# Fitting a nanobody to a Vibrio CENP-V/GFA protein

The surface that this nanobody covers is made mostly of β-strands and loops, with charged, polar and hydrophobic side chains lying close together. It belongs to a CENP-V/GFA domain-containing protein from Vibrio, and the sequence shown may be just one domain of that protein. Every structure and binding outcome described here is computed, not measured.

Target sequence: MANTGKCLCGNVSLTVESVTGEVLACHCQSCRRWASGAFMPFNAGESIALDGVDSIKIHQSSDHGERAFCSNCGSSLYFFYKPDSTYMVSTGLFEDTSSFSLTKQIFTEEKPSFYELS

Starting nanobody: EVQLVESGGGLVQPGGSLRLSCAASGVTSRNTAMGWFRQAPGKGREFVATHKITEKKERTNYADSVKGRFTISRDNAGNSVYLQMNSLRAEDTAVYYCLFLNLESEFPTDEDLYWGQGTQVTVSS

The binder is a 125-residue VHH, with three loops, CDR1 to CDR3, on a supporting framework. Numbering runs sequentially along each chain and follows no antibody scheme. Each step makes one or more mutations in the incumbent, the best design so far, and is compared with it. Mutations are always in the binder, and target residues are marked as such.

## Step 1: A33V

Problem: What happens when A33, in CDR1, grows into a valine?

Solution: The variant is predicted to bind more tightly. A33 only grazes target P83, whereas valine reaches both P83 and D84, though still lightly. Elsewhere, binder F107 loses its contact with target F42. The extra methyl groups may fill a little space beside the target loop, but such faint contacts explain the gain only in part. A33V is carried forward.

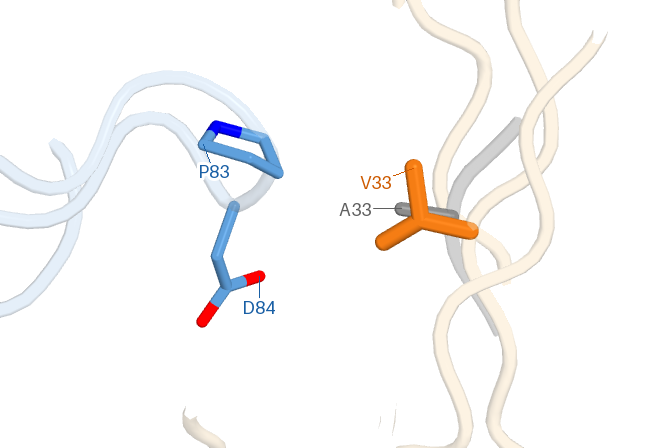
A33V beside target P83 and D84, with the old side chain in gray, the new one in orange and target residues in blue. Dashes in these pictures mark polar contacts in a single prediction; only those that persist from model to model count as bonds in the text.

## Step 2: K57G

Problem: How does the design respond when K57, in CDR2, becomes glycine?

Solution: Predicted binding is essentially unchanged. Neither residue makes a lasting contact with the target, so the lysine's length and charge seem dispensable. A new hydrogen bond from binder N61 to target E46 brings no clear benefit, and the incumbent stays.

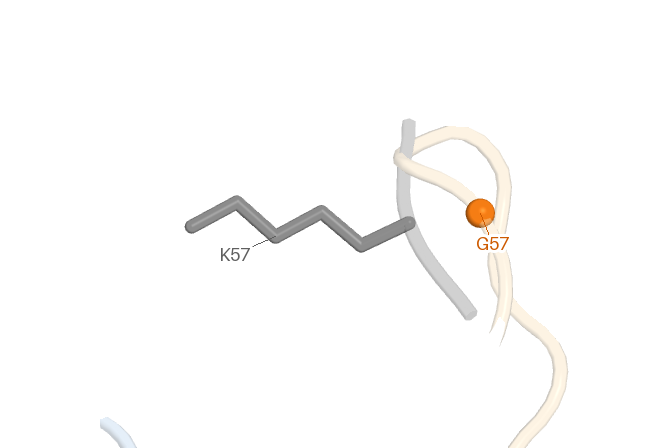
K57G, with no target residue near enough to be drawn.

## Step 3: L101W

Problem: What follows from replacing L101, in CDR3, with tryptophan?

Solution: The design ranks far lower. L101 lies against target P83 and D84, and with tryptophan there the binder can no longer be placed reliably. Leucine is a natural partner for the nonpolar ring of proline, and the much larger, rigid indole probably cannot fit the same space. The leucine is retained.

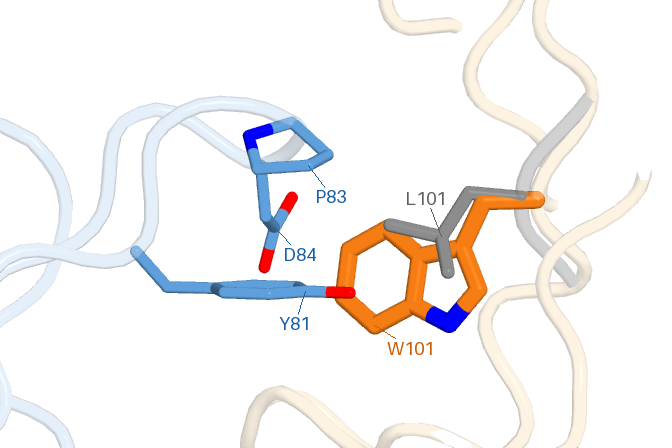
L101W overlaid on the incumbent's pose, with target Y81, P83 and D84.

## Step 4: K57G, L103I and P108K

Problem: How does K57G in CDR2 fare together with L103I and P108K in CDR3?

Solution: This combination is predicted to bind better. Position 57 still has no steady partner, and I103 brushes target D84 much as leucine does. The clearest change is at 108, where a proline that skims target Y81 and D84 gives way to a lysine that forms a salt bridge with D84. Binder S105 meanwhile loses its hydrogen bond to target K104.

Pairing opposite charges is a plausible source of the gain, but the three mutations arrive together, so none can take the credit. All three join V33 in the new incumbent.

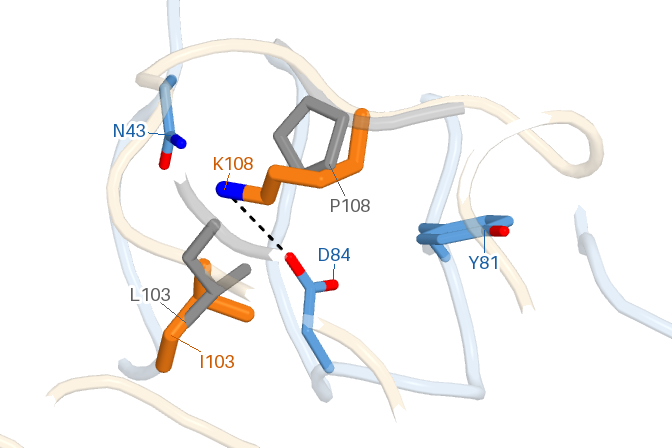
P108K and L103I, with target N43, Y81 and D84.

## Step 5: L101A, E106D and D110N

Problem: What is the joint effect of L101A, E106D and D110N, all in CDR3?

Solution: Predicted binding is much weaker, and no trustworthy pose emerges. In the incumbent, L101 covers target P83 and D84. E106 hydrogen-bonds to target T20 and, through a backbone interaction, to target N43. D110 hydrogen-bonds to target H64 and Y81.

Alanine removes nonpolar surface, aspartate shortens the reach at 106, and asparagine removes the charge at 110. Any of these could contribute, and none is kept.

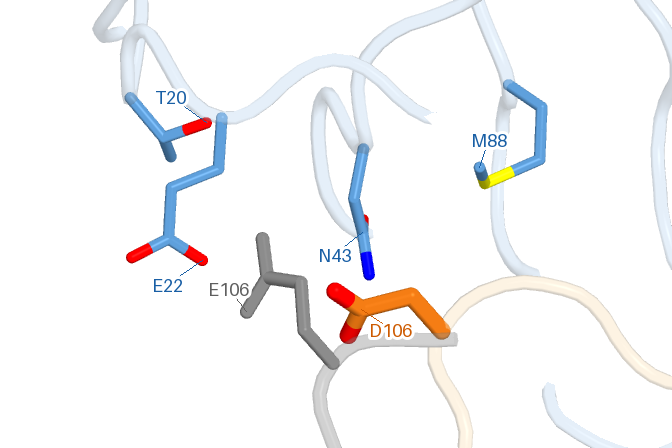
E106D, with target T20, E22, N43 and M88.

## Step 6: D110L

Problem: What does leucine do in place of D110 in CDR3?

Solution: The mutation is computed to be strongly unfavorable, leaving the binder's placement uncertain. D110 rests against target H64 and hydrogen-bonds to both H64 and Y81. Leucine has a similar branched outline, but its side chain cannot form hydrogen bonds. Because this is the only mutation, it points to D110 as a polar anchor, and the aspartate stays.

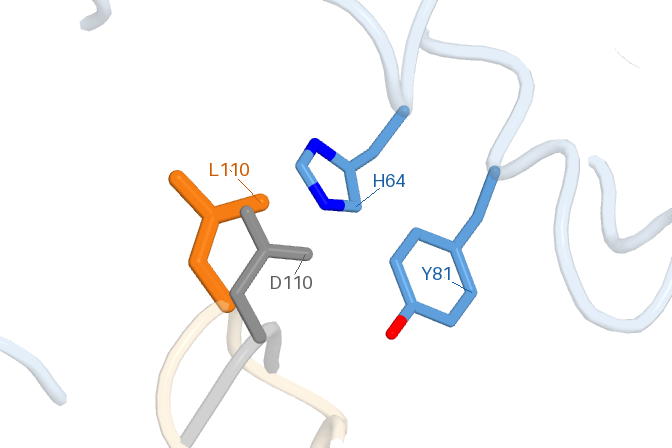
D110L, with target H64 and Y81.

## Step 7: L113I

Problem: How does swapping L113, in CDR3, for its isomer isoleucine affect the design?

Solution: The variant is predicted to bind more weakly. Both side chains sit against target P83, but their neighbors adjust: binder T50 gains contact with P83, and L101 loses contact with target D84. Isoleucine branches closer to the backbone, which may disturb the fit around this loop even though size and hydrophobicity are preserved. The incumbent keeps L113.

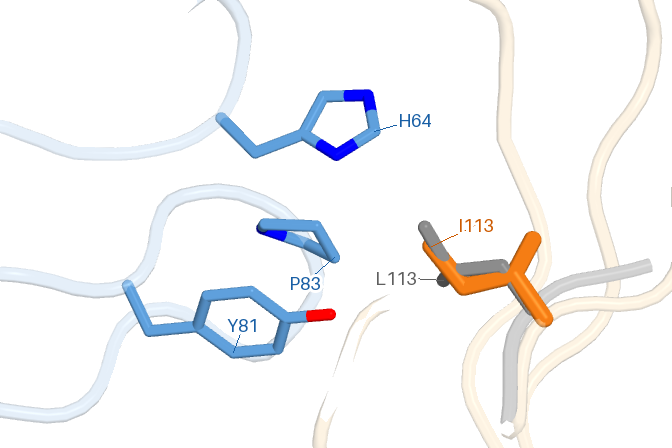
L113I, with target H64, Y81 and P83.

## Step 8: V33T, K52I and I103T

Problem: What comes of changing each CDR at once, with V33T, K52I and I103T?

Solution: The result ranks much lower and has no dependable pose. All three original residues meet target D84: V33 lies against it, I103 touches it lightly, and K52 hydrogen-bonds to its backbone. K52 also makes a salt bridge with target E46.

Isoleucine can supply neither of the lysine's polar interactions, which makes K52I a reasonable suspect. The threonines also make their positions more polar, however, and the effects cannot be separated. The set is discarded.

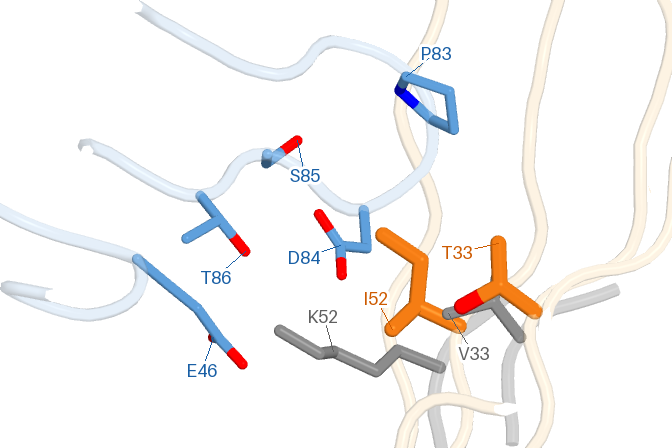
K52I and V33T, with target E46, P83, D84, S85 and T86.

## Step 9: L101Q, I103L and L113Q

Problem: Where do L101Q, I103L and L113Q, all in CDR3, leave the design?

Solution: It is predicted to bind far worse, and the model cannot settle on a complex. I103L restores the starting residue at a position that only brushes target D84. The other mutations put polar amides in place of the leucines lying on target P83. A proline ring offers those amides no hydrogen-bonding partner, so lost hydrophobic packing is a likely, though unproven, cause. The incumbent stands.

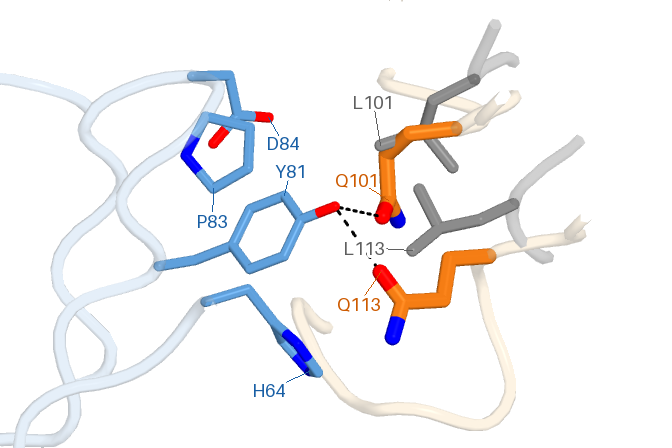
L113Q and L101Q, with target H64, Y81, P83 and D84.

## Step 10: I103R

Problem: What happens when I103, in CDR3, becomes arginine?

Solution: The design ranks far lower. Its contacts look appealing, since arginine turns a light touch on target D84 into a salt bridge. Binder K52 also gains a salt bridge to D84, and binder F107 regains target F42, while V33 loses its packing on D84.

These changes do not readily explain so large a drop. Perhaps arginine crowds a carboxylate that K108 already pairs with in the incumbent. An added salt bridge is no guarantee of stronger predicted binding, and I103 remains.

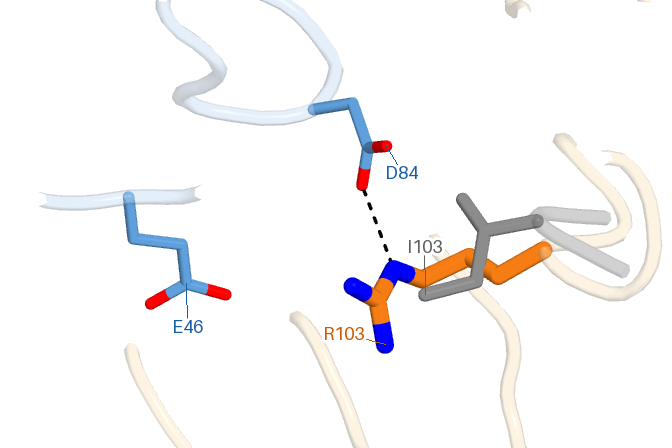
I103R, with target E46 and D84.

## Step 11: L101P, T109G and D110P

Problem: How does CDR3 respond to L101P, T109G and D110P together?

Solution: The set is computed to be highly unfavorable, with no credible placement on the target. It replaces L101, which lies on target P83 and D84, and D110, which bonds to target H64 and Y81. It also strips the side chain from T109, which touches target F107 and has a backbone hydrogen bond to Y81.

Proline restricts the backbone and lacks an amide hydrogen, while glycine loosens the chain, so the loop's shape may suffer along with its contacts. None of the three is adopted.

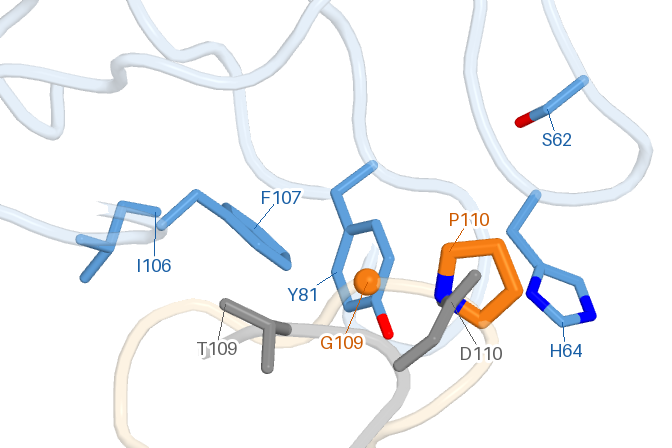
D110P and T109G overlaid on the incumbent's pose, with target S62, H64, Y81, I106 and F107.

## Step 12: K56E, E106L and K108P

Problem: What is the net effect of K56E in CDR2 with E106L and K108P in CDR3?

Solution: The variant ranks about level with the incumbent, which stays. Position 56 has no steady target contact with either charge. L106 gives up the hydrogen bond to target T20, but lies against target E22 and keeps the backbone bond to target N43. Proline at 108 trades the salt bridge with target D84 for light contact with Y81 and D84.

Elsewhere, hydrogen bonds form from binder N61 to target E46 and from binder S105 to target K104, while K52 loses packing on E46. Gains and losses may cancel. In this combination, at least, neither E106 nor K108 is indispensable.

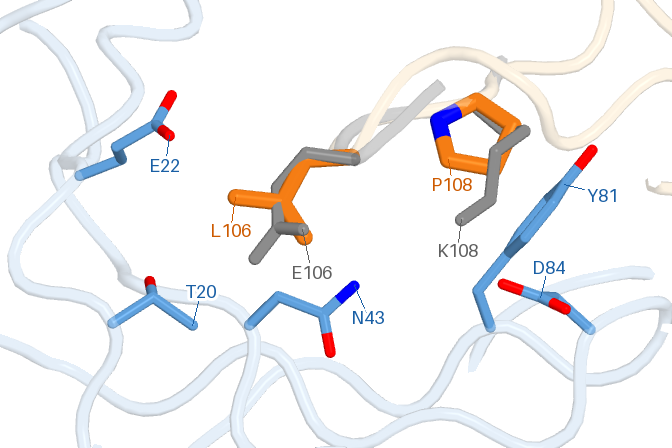
E106L and K108P, with target T20, E22, N43, Y81 and D84.

## Step 13: R59V, F107D and K108Y

Problem: What results from R59V in CDR2 plus F107D and K108Y in CDR3?

Solution: Predicted binding is far weaker, and the pose becomes unreliable. Valine cannot make R59's salt bridge with target E46, nor tyrosine K108's with target D84. Aspartate replaces the ring of binder F107, which spreads across target E22, V23, L24, M88 and K104. Charge pairing and hydrophobic packing are removed together, so this step cannot apportion the loss. The incumbent is unchanged.

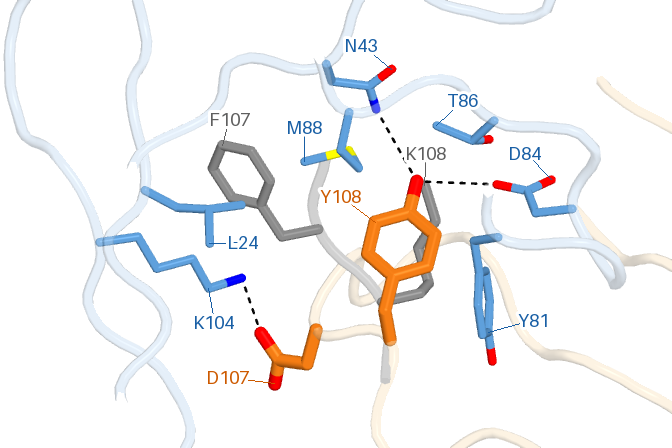
F107D and K108Y, with target L24, N43, Y81, D84, T86, M88 and K104.

## Step 14: K52N, L101D and E106S

Problem: How does the design fare with K52N in CDR2 and L101D and E106S in CDR3?

Solution: It is predicted to bind much more weakly, and the binder shifts on the target. N52 lacks the lysine's salt bridge to target E46 and merely grazes P83 and D84. D101 exchanges packing on those two residues for a hydrogen bond to target Y81. S106 loses the bonds to target T20 and N43 and only skims target I106.

The shifted pose offers new contacts, including a salt bridge from binder R45 to target D63, but these apparently do not make up for the losses. All three mutations are dropped.

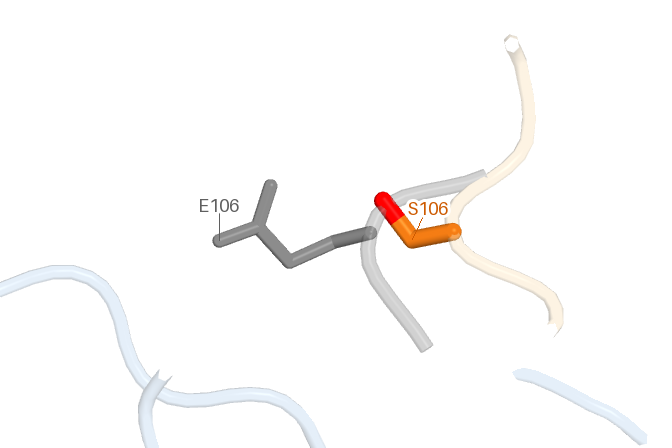
E106S, with the incumbent overlaid on the variant's pose and no target residue close enough to be drawn.

## Step 15: F107D

Problem: What does F107D, in CDR3, do by itself?

Solution: The variant ranks far lower, and its pose moves. Phenylalanine covers target V23, L24 and M88, along with E22 and K104. Aspartate instead forms a salt bridge with K104 and lies against target I106. Binder L101, E106 and K108 come to rest on target Y81, while F37 loses packing on target P83, K52 on E46 and L101 on D84.

A small charged group is a poor cover for a largely hydrophobic patch, which suggests that the ring helps hold the whole pose in place. The phenylalanine is kept.

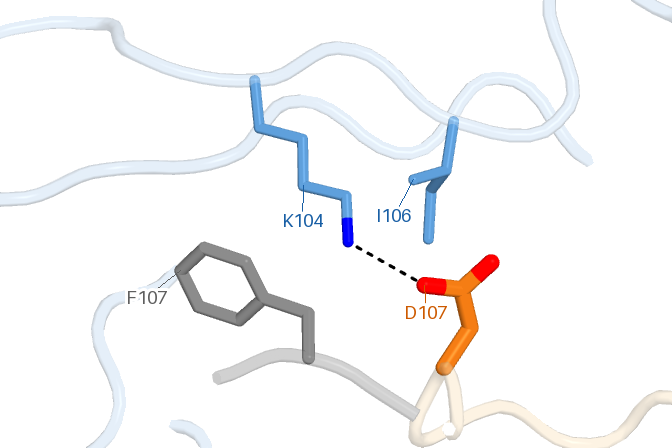
F107D, with the incumbent overlaid on the variant's pose, beside target K104 and I106.

## The resulting design

The best design is the one from step 4, carrying A33V, K57G, L103I and P108K. It ranks far higher than the starting nanobody, and its interface is predicted with confidence.

Final sequence: EVQLVESGGGLVQPGGSLRLSCAASGVTSRNTVMGWFRQAPGKGREFVATHKITEKGERTNYADSVKGRFTISRDNAGNSVYLQMNSLRAEDTAVYYCLFLNIESEFKTDEDLYWGQGTQVTVSS

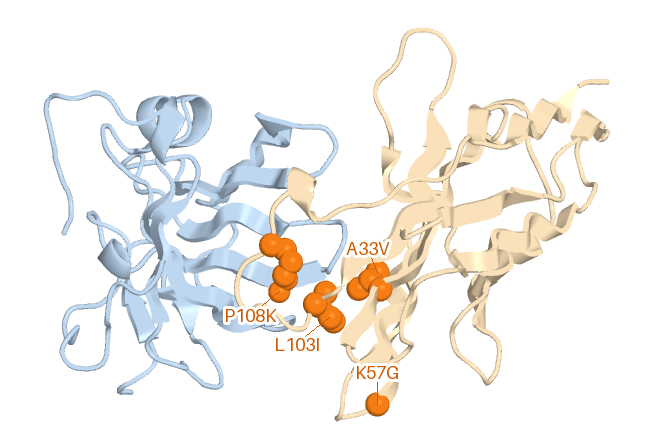
The whole final complex, with the target in pale blue, the binder in pale orange and the side chains that differ from the start as orange spheres.

## What this target wants from a binder

The predictions favor well-fitted hydrophobic side chains around target P83 and D84. Leucine suits binder positions 101 and 113, valine is preferred to alanine at 33, and framework F37 adds cover over target P83 and H64. Shape matters here, as both tryptophan at 101 and isoleucine at 113 rank lower.

Single mutations also support two other anchors: phenylalanine at binder position 107, on the patch formed by target V23, L24 and M88, and aspartate at 110, hydrogen-bonded to target H64 and Y81.

The favored design meets target E46 with K52 and R59, and target D84 with K108. These positive residues are changed only in combinations, so their individual worth is less certain, and K108 can be replaced in at least one setting. Positions 56 and 57 appear tolerant, and 106 allows some variation.

The predictions argue against extra bulk at 101, a nonpolar residue at 110, and giving up hydrophobic contact for charge at 103 or 107, even when a new salt bridge forms.